User: How can a small helical protein hold onto a stretch of strands and loops where tryptophans and aliphatic side chains lie among positive charges? The target is an Actinomycetes protein of the polyketide cyclase / dehydrase and lipid transport family, and the binder has 66 residues.

Target sequence: MPKNLEATVDILAAPERVWQIVSDLSRMPEFSPMTRKMIPLGTPKAGTWTVNWNKDGWKVWPTSSRIVRFEPEREFAFRMNENGTTWSFTLEPIANGTRLTERRDVSAGVRWPVRKVIDTVLGGEPAFEENLLDGMKKTLAAIKAAAEAA

Starting binder: SRDEAVREATEEFNRLLDAAPSDEEVVTLSMEFFAKAIRDFGLSREDAWAIVVQSIGDYAERKARQ

Co-folded model of the target and the binder:
């Protein structure tokens, strides 16, 4: 059964700078290994639709989402239409910068439609979930690097 | 030719976007047209991706100005 995933990084940059990077969806491909493009349909805010292009090796496929929370310097969250998972970035001020947390939330009573494929083809749920978590950590590391570059 | 297929697919997608009644329909068209560009226009995934991304980007910029 898919579970909520979470990864956290501490960044030596103010929440305003981290927000400017995280909320710029045009830069998401720089940070997320599985994202090729993410385009909001209009100014990003709660309710804005996005059209996304994803990659995994040679495979490229579209998905869509809706921004569900867009709170400057605090949180950016979007819900994937195809499977109902919610992805979020949460910013917390800390003494020397910003604590940035990325989450994938599956709790909203929406089933994971690829569960059977995960169990049969991709080496089961634990291996698939471990790959996602690794990707989340890479995304956070890339955001940290961009925010800390002078 | 490839260039002709790209042009024709782009024109078709823009016509569909111009007729779309909502952002939800624009999202649906984006998903459907990516597949259509490959199957019906014989385009590579790269060309199909480029067409849809460019036209959706243009749509998104127009939307942001409203």
């Amino acid at each position: 059964m898919p579970k909520n995933l979470e990864a956290t990084v501490d960044i030596l940059a103010a929440p305003e700078r981290v927000w400017q990077i995280v909320s710029d969806l045009s830069r998401m491909p720089e940070f997320s290994p599985m994202t090729r493009k993410m385009i909001p349909l209009g100014t990003p805010k709660a309710g804005t639709w996005t059209v996304n292009w994803n990659k995994d090796g040679w495979k490229v496929w579209p998905t869509s989402s809706r921004i569900v929370r867009f709170e400057p310097e605090r949180e950016f969250a979007f819900r994937m239409n195809e499977n109902g998972t919610t992805w979020s970035f949460t910013l917390e001020p800390i003494a020397n910068g910003t604590r940035l947390t990325e989450r994938r939330d599956v709790s909203a009573g929406v089933r994971w439609p690829v569960r059977k494929v995960i169990d049969t083809v991709l080496g089961g749920e634990p291996a698939f979930e471990e790959n996602l978590l690794d990707g989340m950590k890479k995304t956070l590391a890339a955001i940290k690097a961009a925010a800390e570059a002078a | 030719s490839r260039d002709e297929a790209v042009r024709e697919a782009t024109e078709e997608f823009n016509r569909l976007l111009d007729a779309a009644p909502s952002d939800e329909e624009v999202v649906t068209l984006s998903m459907e047209f990516f597949a259509k560009a490959i199957r019906d226009f014989g385009l590579s995934r790269e060309d199909a991706w480029a067409i849809v991304v460019q036209s959706i980007g243009d749509y998104a910029e127009r939307k942001a100005r409203q």

Advisor: It has to cover the greasy surface while accommodating the polar groups. The binder's second helix lies on target L41, W49, V51, P62 and T63. Its third helix meets target R36, K37, I39, V51, W53 and the L41–G42 loop. All structures and outcomes here are computed, so experiments could tell a different story. Each trial tests a binder swap against the baseline, the best design up to that point.

User: What does A60S do?

Advisor: A60S is predicted to destabilize the complex. Binder A60, in the third helix, rests against target L41, while the serine variant has no reliable placement. A hydroxyl may be a poor neighbor for leucine, though the uncertain structure cannot confirm that.

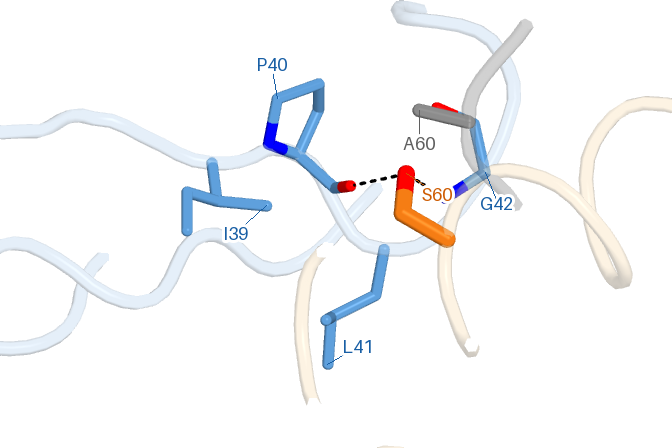
A60S is shown near target I39, P40, L41 and G42, with the old side chain gray, the new one orange and target residues blue. These views use one predicted model apiece and draw its polar contacts as dashes; the text goes by what most predictions agree on, which may be fewer bonds.

User: And A64L, a turn further along?

Advisor: The prediction is a less stable complex. Binder A64 only grazes target G42, and with leucine the model is unsure where the binder sits. The larger side chain may fit poorly beside this loop.

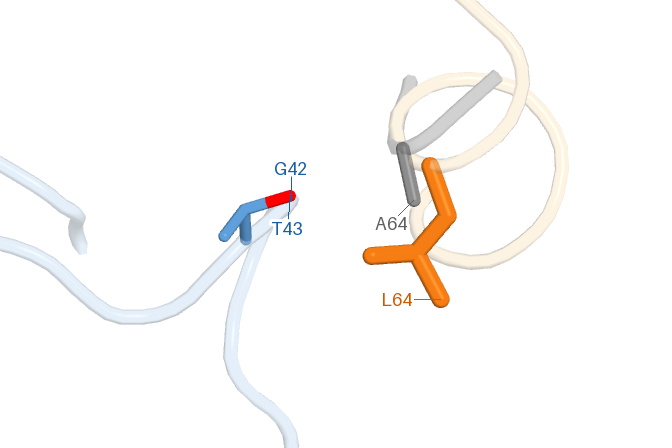
A64L is shown with target G42 and T43.

User: What about reversing a charge with E24R?

Advisor: E24R is predicted to stabilize the complex and becomes the baseline. In the second helix, the old glutamate and the new arginine both lie against target W49. The partner is unchanged, so the gain may come from chemistry: an electron-rich indole face generally suits a cation better than a carboxylate.

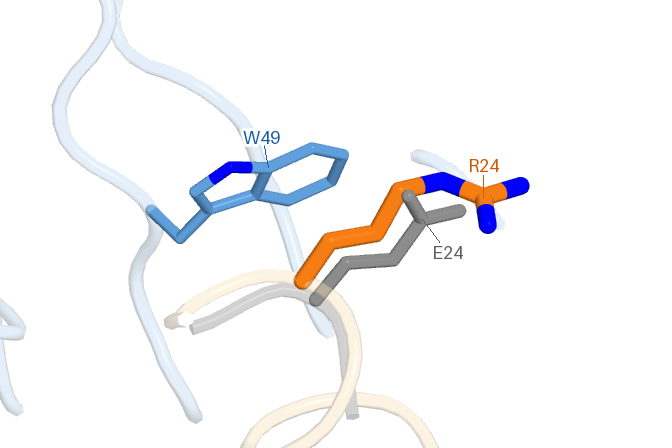
E24R is shown beside target W49.

User: How does A60I fare?

Advisor: It is predicted to destabilize the complex greatly. Alanine's fit against target L41 gives way to an uncertain binding arrangement. Isoleucine is nonpolar, so the likelier problem is its branched bulk in a space that suits a methyl group.

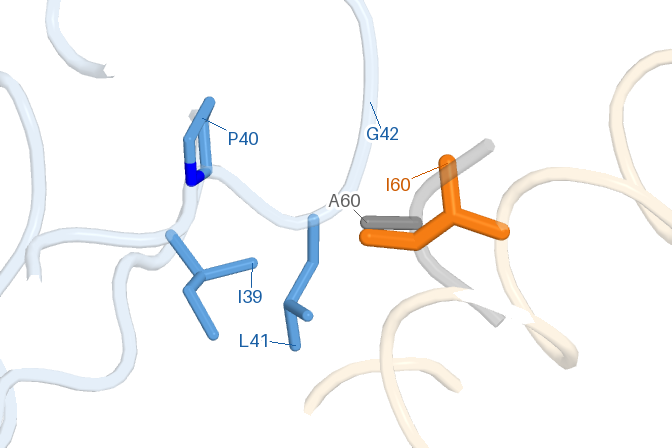
A60I is shown with target I39, P40, L41 and G42.

User: What happens with K63L?

Advisor: Destabilization is predicted. Binder K63, near the end of the third helix, touches target L41 and G42. Leucine keeps only L41, and binder A64 loses G42 as well. Lysine's long, flexible chain may follow this loop better than a forked one.

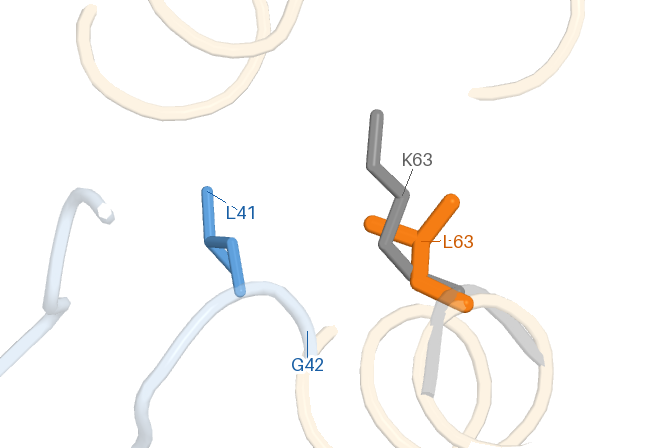
K63L is shown beside target L41 and G42.

User: And G57Y?

Advisor: The complex is predicted to be far less stable. Binder G57, in the third helix, just brushes target I39, and the tyrosine variant cannot be placed with confidence. Glycine may allow a close approach to the strand that a ring would obstruct.

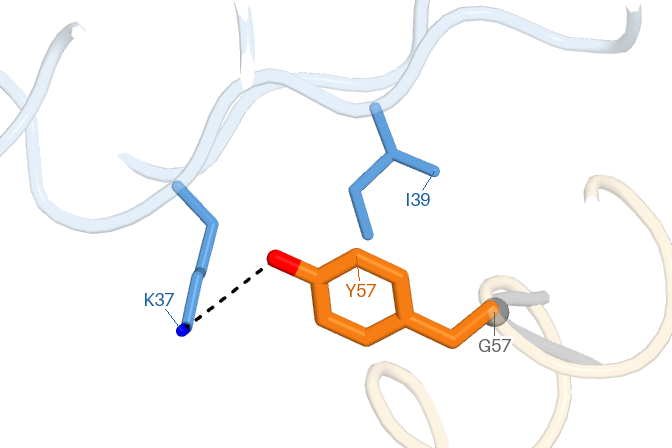
G57Y is shown with target K37 and I39.

User: What does D23S do in the second helix?

Advisor: D23S is predicted to destabilize the complex strongly. Binder D23 lies against target L41 in the baseline, whereas serine leaves the docking uncertain. That contact alone does not explain so large an effect.

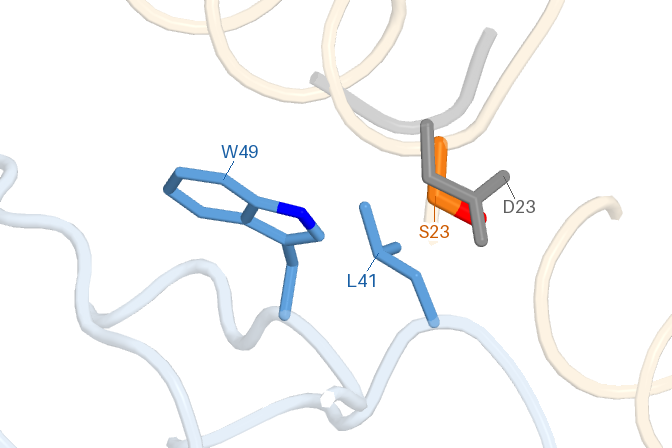
D23S is shown near target L41 and W49.

User: And D23N?

Advisor: Here too, a large destabilization is predicted, with no dependable structure to compare with aspartate's contact on target L41. Asparagine keeps roughly the same shape, but like serine it lacks the charge. The carboxylate may therefore matter, perhaps by supporting the start of the binder's helix, as aspartates often do.

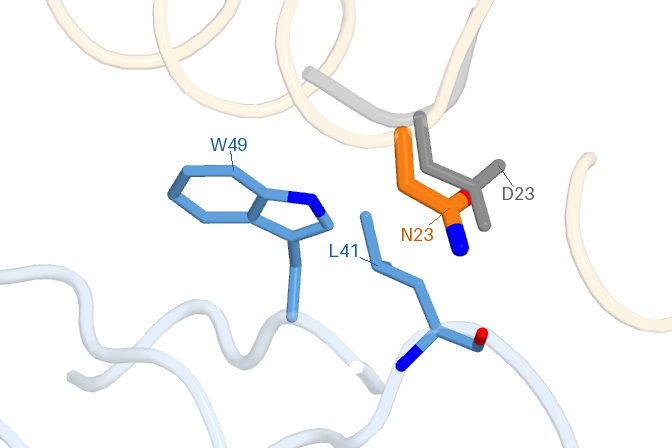
D23N is shown near target L41 and W49, with the variant laid onto the earlier design's pose.

User: What comes of S30D?

Advisor: S30D is predicted to leave the complex much less stable. Both residues touch target V51, but the rest of the second helix changes its contacts. Binder V27 gains V51, while binder M31 loses target T63 and binder F34 loses target P62. Pressing a charge against valine is probably costly, and the helix may shift in response.

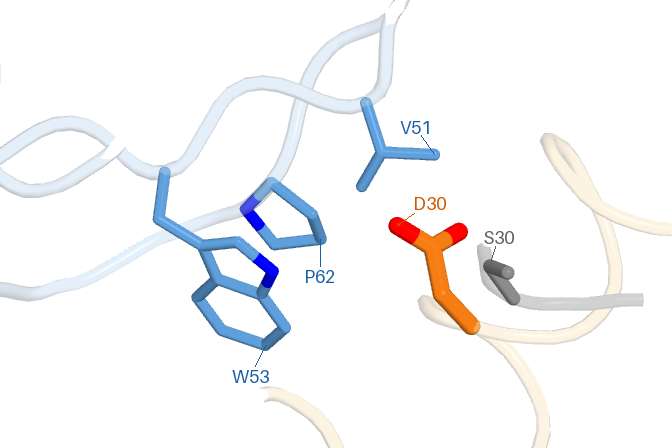
S30D is shown with target V51, W53 and P62.

User: How about V27W?

Advisor: The model predicts a sharp destabilization. Binder V27 sits against target W49, and with tryptophan no trustworthy arrangement emerges. Indoles can stack well, but there may be no room here for a second one.

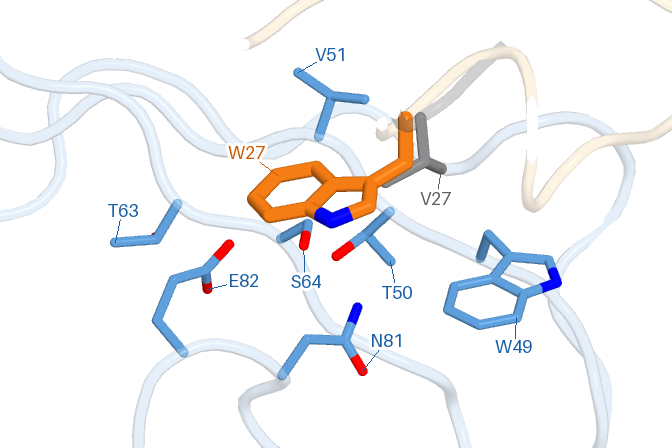
V27W is shown near target W49, V51, T63 and S64, with the variant laid onto the earlier design's pose.

User: What does R24H change?

Advisor: Predicted stability stays about the same, and the baseline keeps arginine. Histidine also lies on target W49. Both have flat, nitrogen-bearing groups that can sit against an indole, so a full positive charge may be unnecessary.

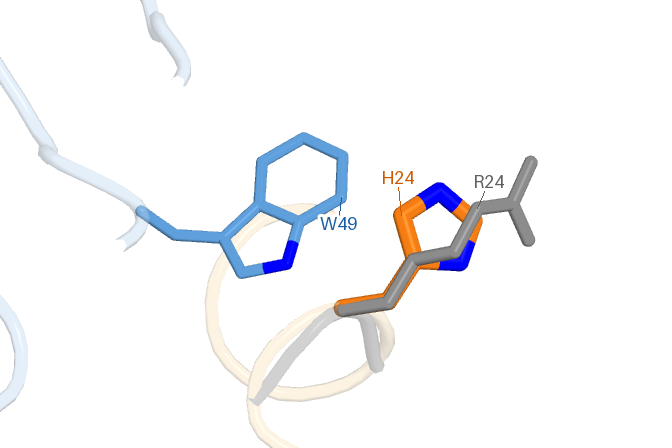
R24H is shown beside target W49.

User: And A60L?

Advisor: A60L is predicted to destabilize the complex severely. The alanine contact with target L41 is again replaced by an unreliable placement. Together with serine and isoleucine, this suggests a position that needs to be both small and nonpolar, with bulk the greater liability.

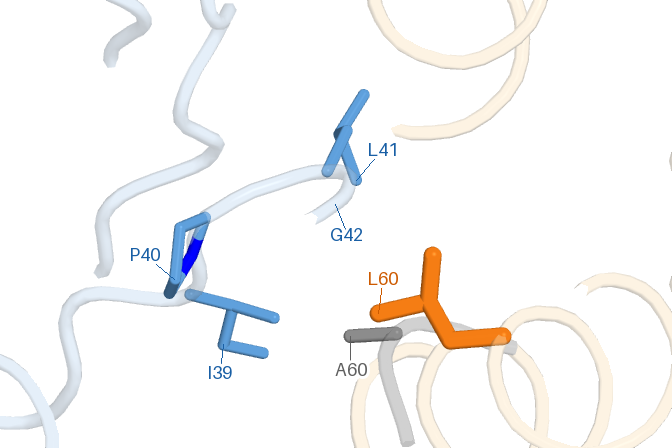
A60L is shown with target I39, P40, L41 and G42.

User: What is the effect of R45Y?

Advisor: It is predicted to destabilize the complex. In the baseline, binder R45, early in the third helix, hydrogen-bonds to the backbone of target V60. Tyrosine hardly reaches that residue, and losing the bond is the likely cost.

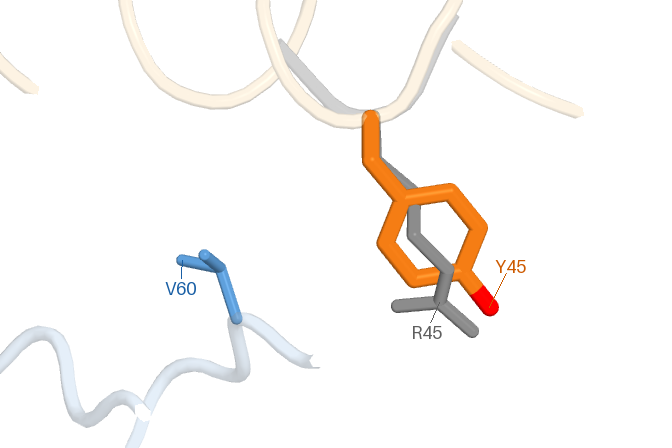
R45Y is shown beside target V60.

User: How does R24I compare?

Advisor: With R24I, predicted stability falls. Isoleucine still touches target W49, as arginine does, so contact alone appears insufficient. The indole seems to prefer the flat groups of arginine or histidine to a branched hydrocarbon or an acid.

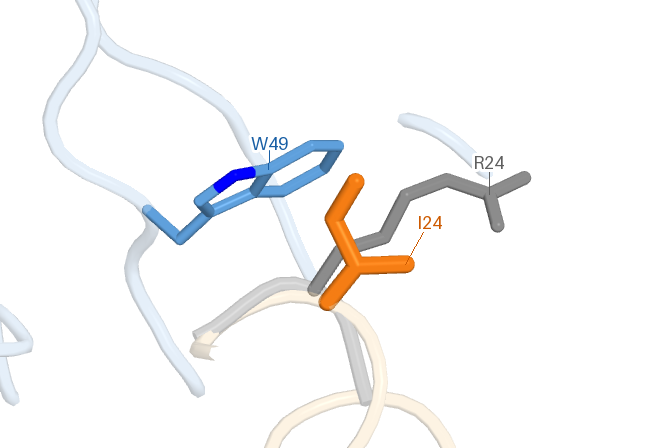
R24I is shown beside target W49.

User: What about V53T?

Advisor: V53T is predicted to stabilize the complex greatly and joins the baseline. Binder V53, midway along the third helix, lies against target K37 and W53. Threonine keeps the K37 contact and hydrogen-bonds to target W53. Exchanging a methyl for a hydroxyl probably preserves the fit while giving a polar partner to the tryptophan, whose indole NH is a good donor.

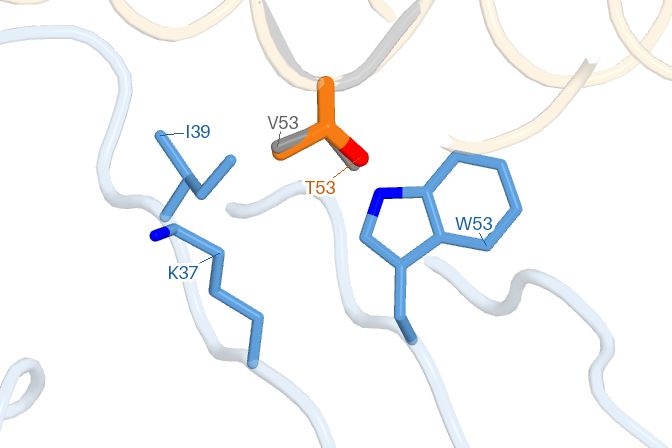
V53T is shown with target K37, I39 and W53.

User: And D58G?

Advisor: D58G is predicted to leave stability essentially unchanged, and it is not kept. Neither aspartate nor glycine has a lasting contact with the target from this spot on the third helix, which probably explains the indifference.

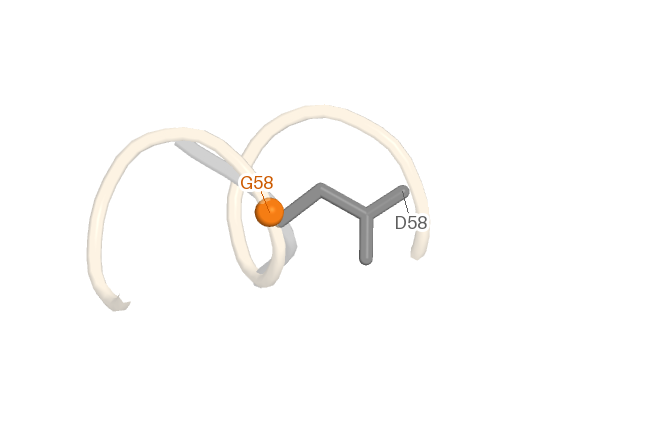
D58G is shown with no target residue close enough to be drawn.

User: What does A64F do?

Advisor: The swap is predicted to destabilize the complex. Binder A64 rests on target G42 in this baseline, while phenylalanine touches target T43 instead. As with leucine, extra bulk seems to suit this loop less well than alanine's close approach.

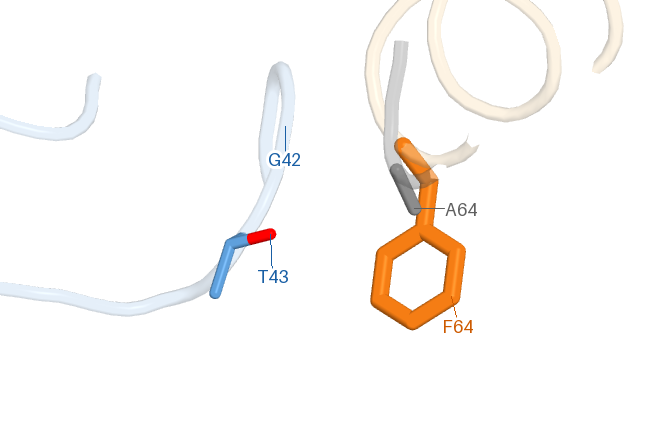
A64F is shown with target G42 and T43.

User: And W49R on the binder?

Advisor: A more stable complex is predicted, so W49R enters the baseline. Binder W49, in the third helix, touches target R36, W53 and V60. Arginine keeps R36 and W53, and binder R45 now lies against V60. The new charge sits close to target R36, which would ordinarily repel it. A cation beside target W53, the extra packing by binder R45 and the nearby acidic binder E46 may outweigh that, but the contacts do not settle the reason.

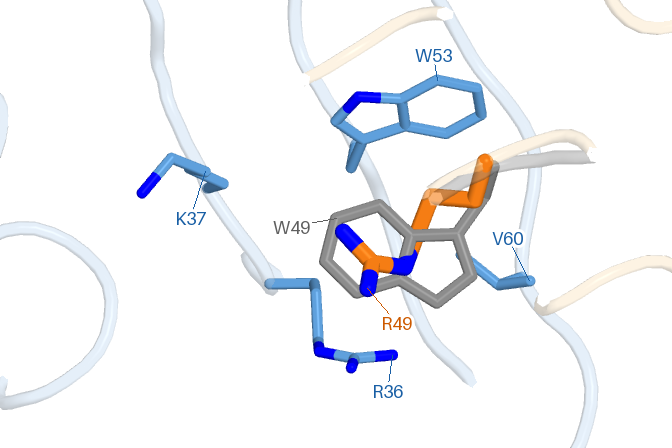
W49R is shown with target R36, K37, W53 and V60.

User: What happens with R45M?

Advisor: R45M is predicted to destabilize the complex. Binder R45 both lies against target V60 and hydrogen-bonds to its backbone, whereas methionine only skims it. The salt bridge from binder E46 to target R36 also disappears. As with tyrosine, the loss suggests that this position needs arginine's combination of reach and hydrogen-bond donors.

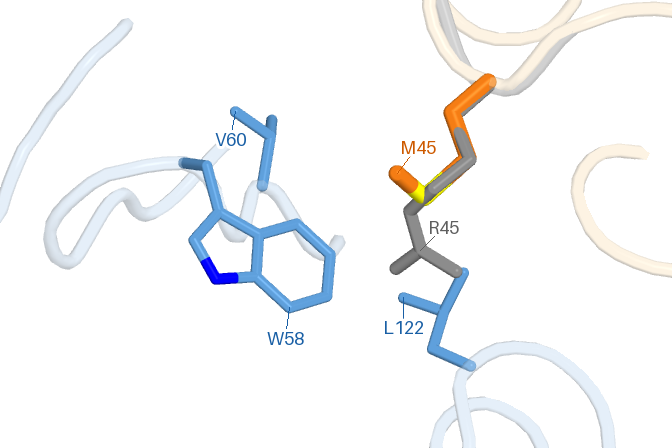
R45M is shown near target W58, V60 and L122, with the old binder laid onto the new pose.

User: Which design comes out best overall?

Advisor: The one carrying E24R+W49R+V53T. It is predicted to form a far more stable complex than the starting binder, and its interface is modelled with confidence. V53T gives the largest predicted step.

Final binder: SRDEAVREATEEFNRLLDAAPSDREVVTLSMEFFAKAIRDFGLSREDARAIVTQSIGDYAERKARQ

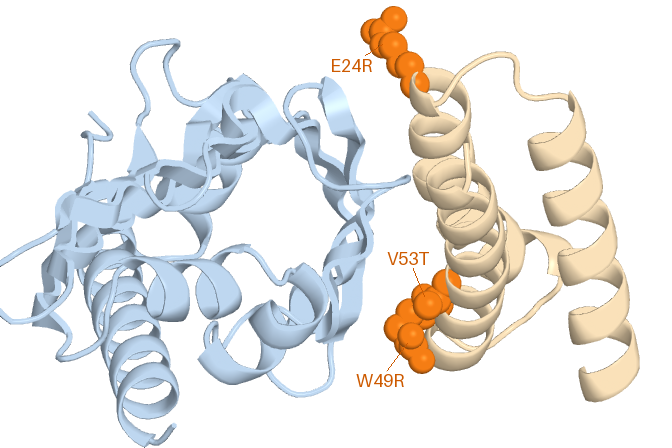
The whole final complex is shown with the target pale blue, the binder pale orange and the side chains that differ from the start as orange spheres.

User: So what does this target want from a binder?

Advisor: The predictions favor a close-fitting nonpolar surface with a few well-placed polar groups. In the final model, binder V26, V27, M31, F34, V52, I56 and Y59 cover target L41, W49, P62, W53 and I39. Of those binder positions only 27 is tested, so the evidence for the others is structural.

Around the target's tryptophans, the predictions favor arginine or histidine at binder 24 against target W49, and threonine at binder 53 to hydrogen-bond with target W53. Arginine at binder 49 is also preferred to tryptophan, despite the nearby positive charge. Binder R45 is favored for reaching the backbone of target V60, alongside binder E46 paired with target R36. Aspartate is preferred at binder 23, for reasons the contacts leave open, and lysine at binder 63 along the loop.

Where the helices come close to the target, the predictions favor compact residues: valine at binder 27, serine at 30, glycine at 57, and alanine at 60 and 64. They argue against adding bulk at those positions, putting an acid against target V51 or W49 from binder 30 or 24, placing a hydroxyl at binder 60, or trading the polar side chains at binder 24, 45 and 63 for greasy ones.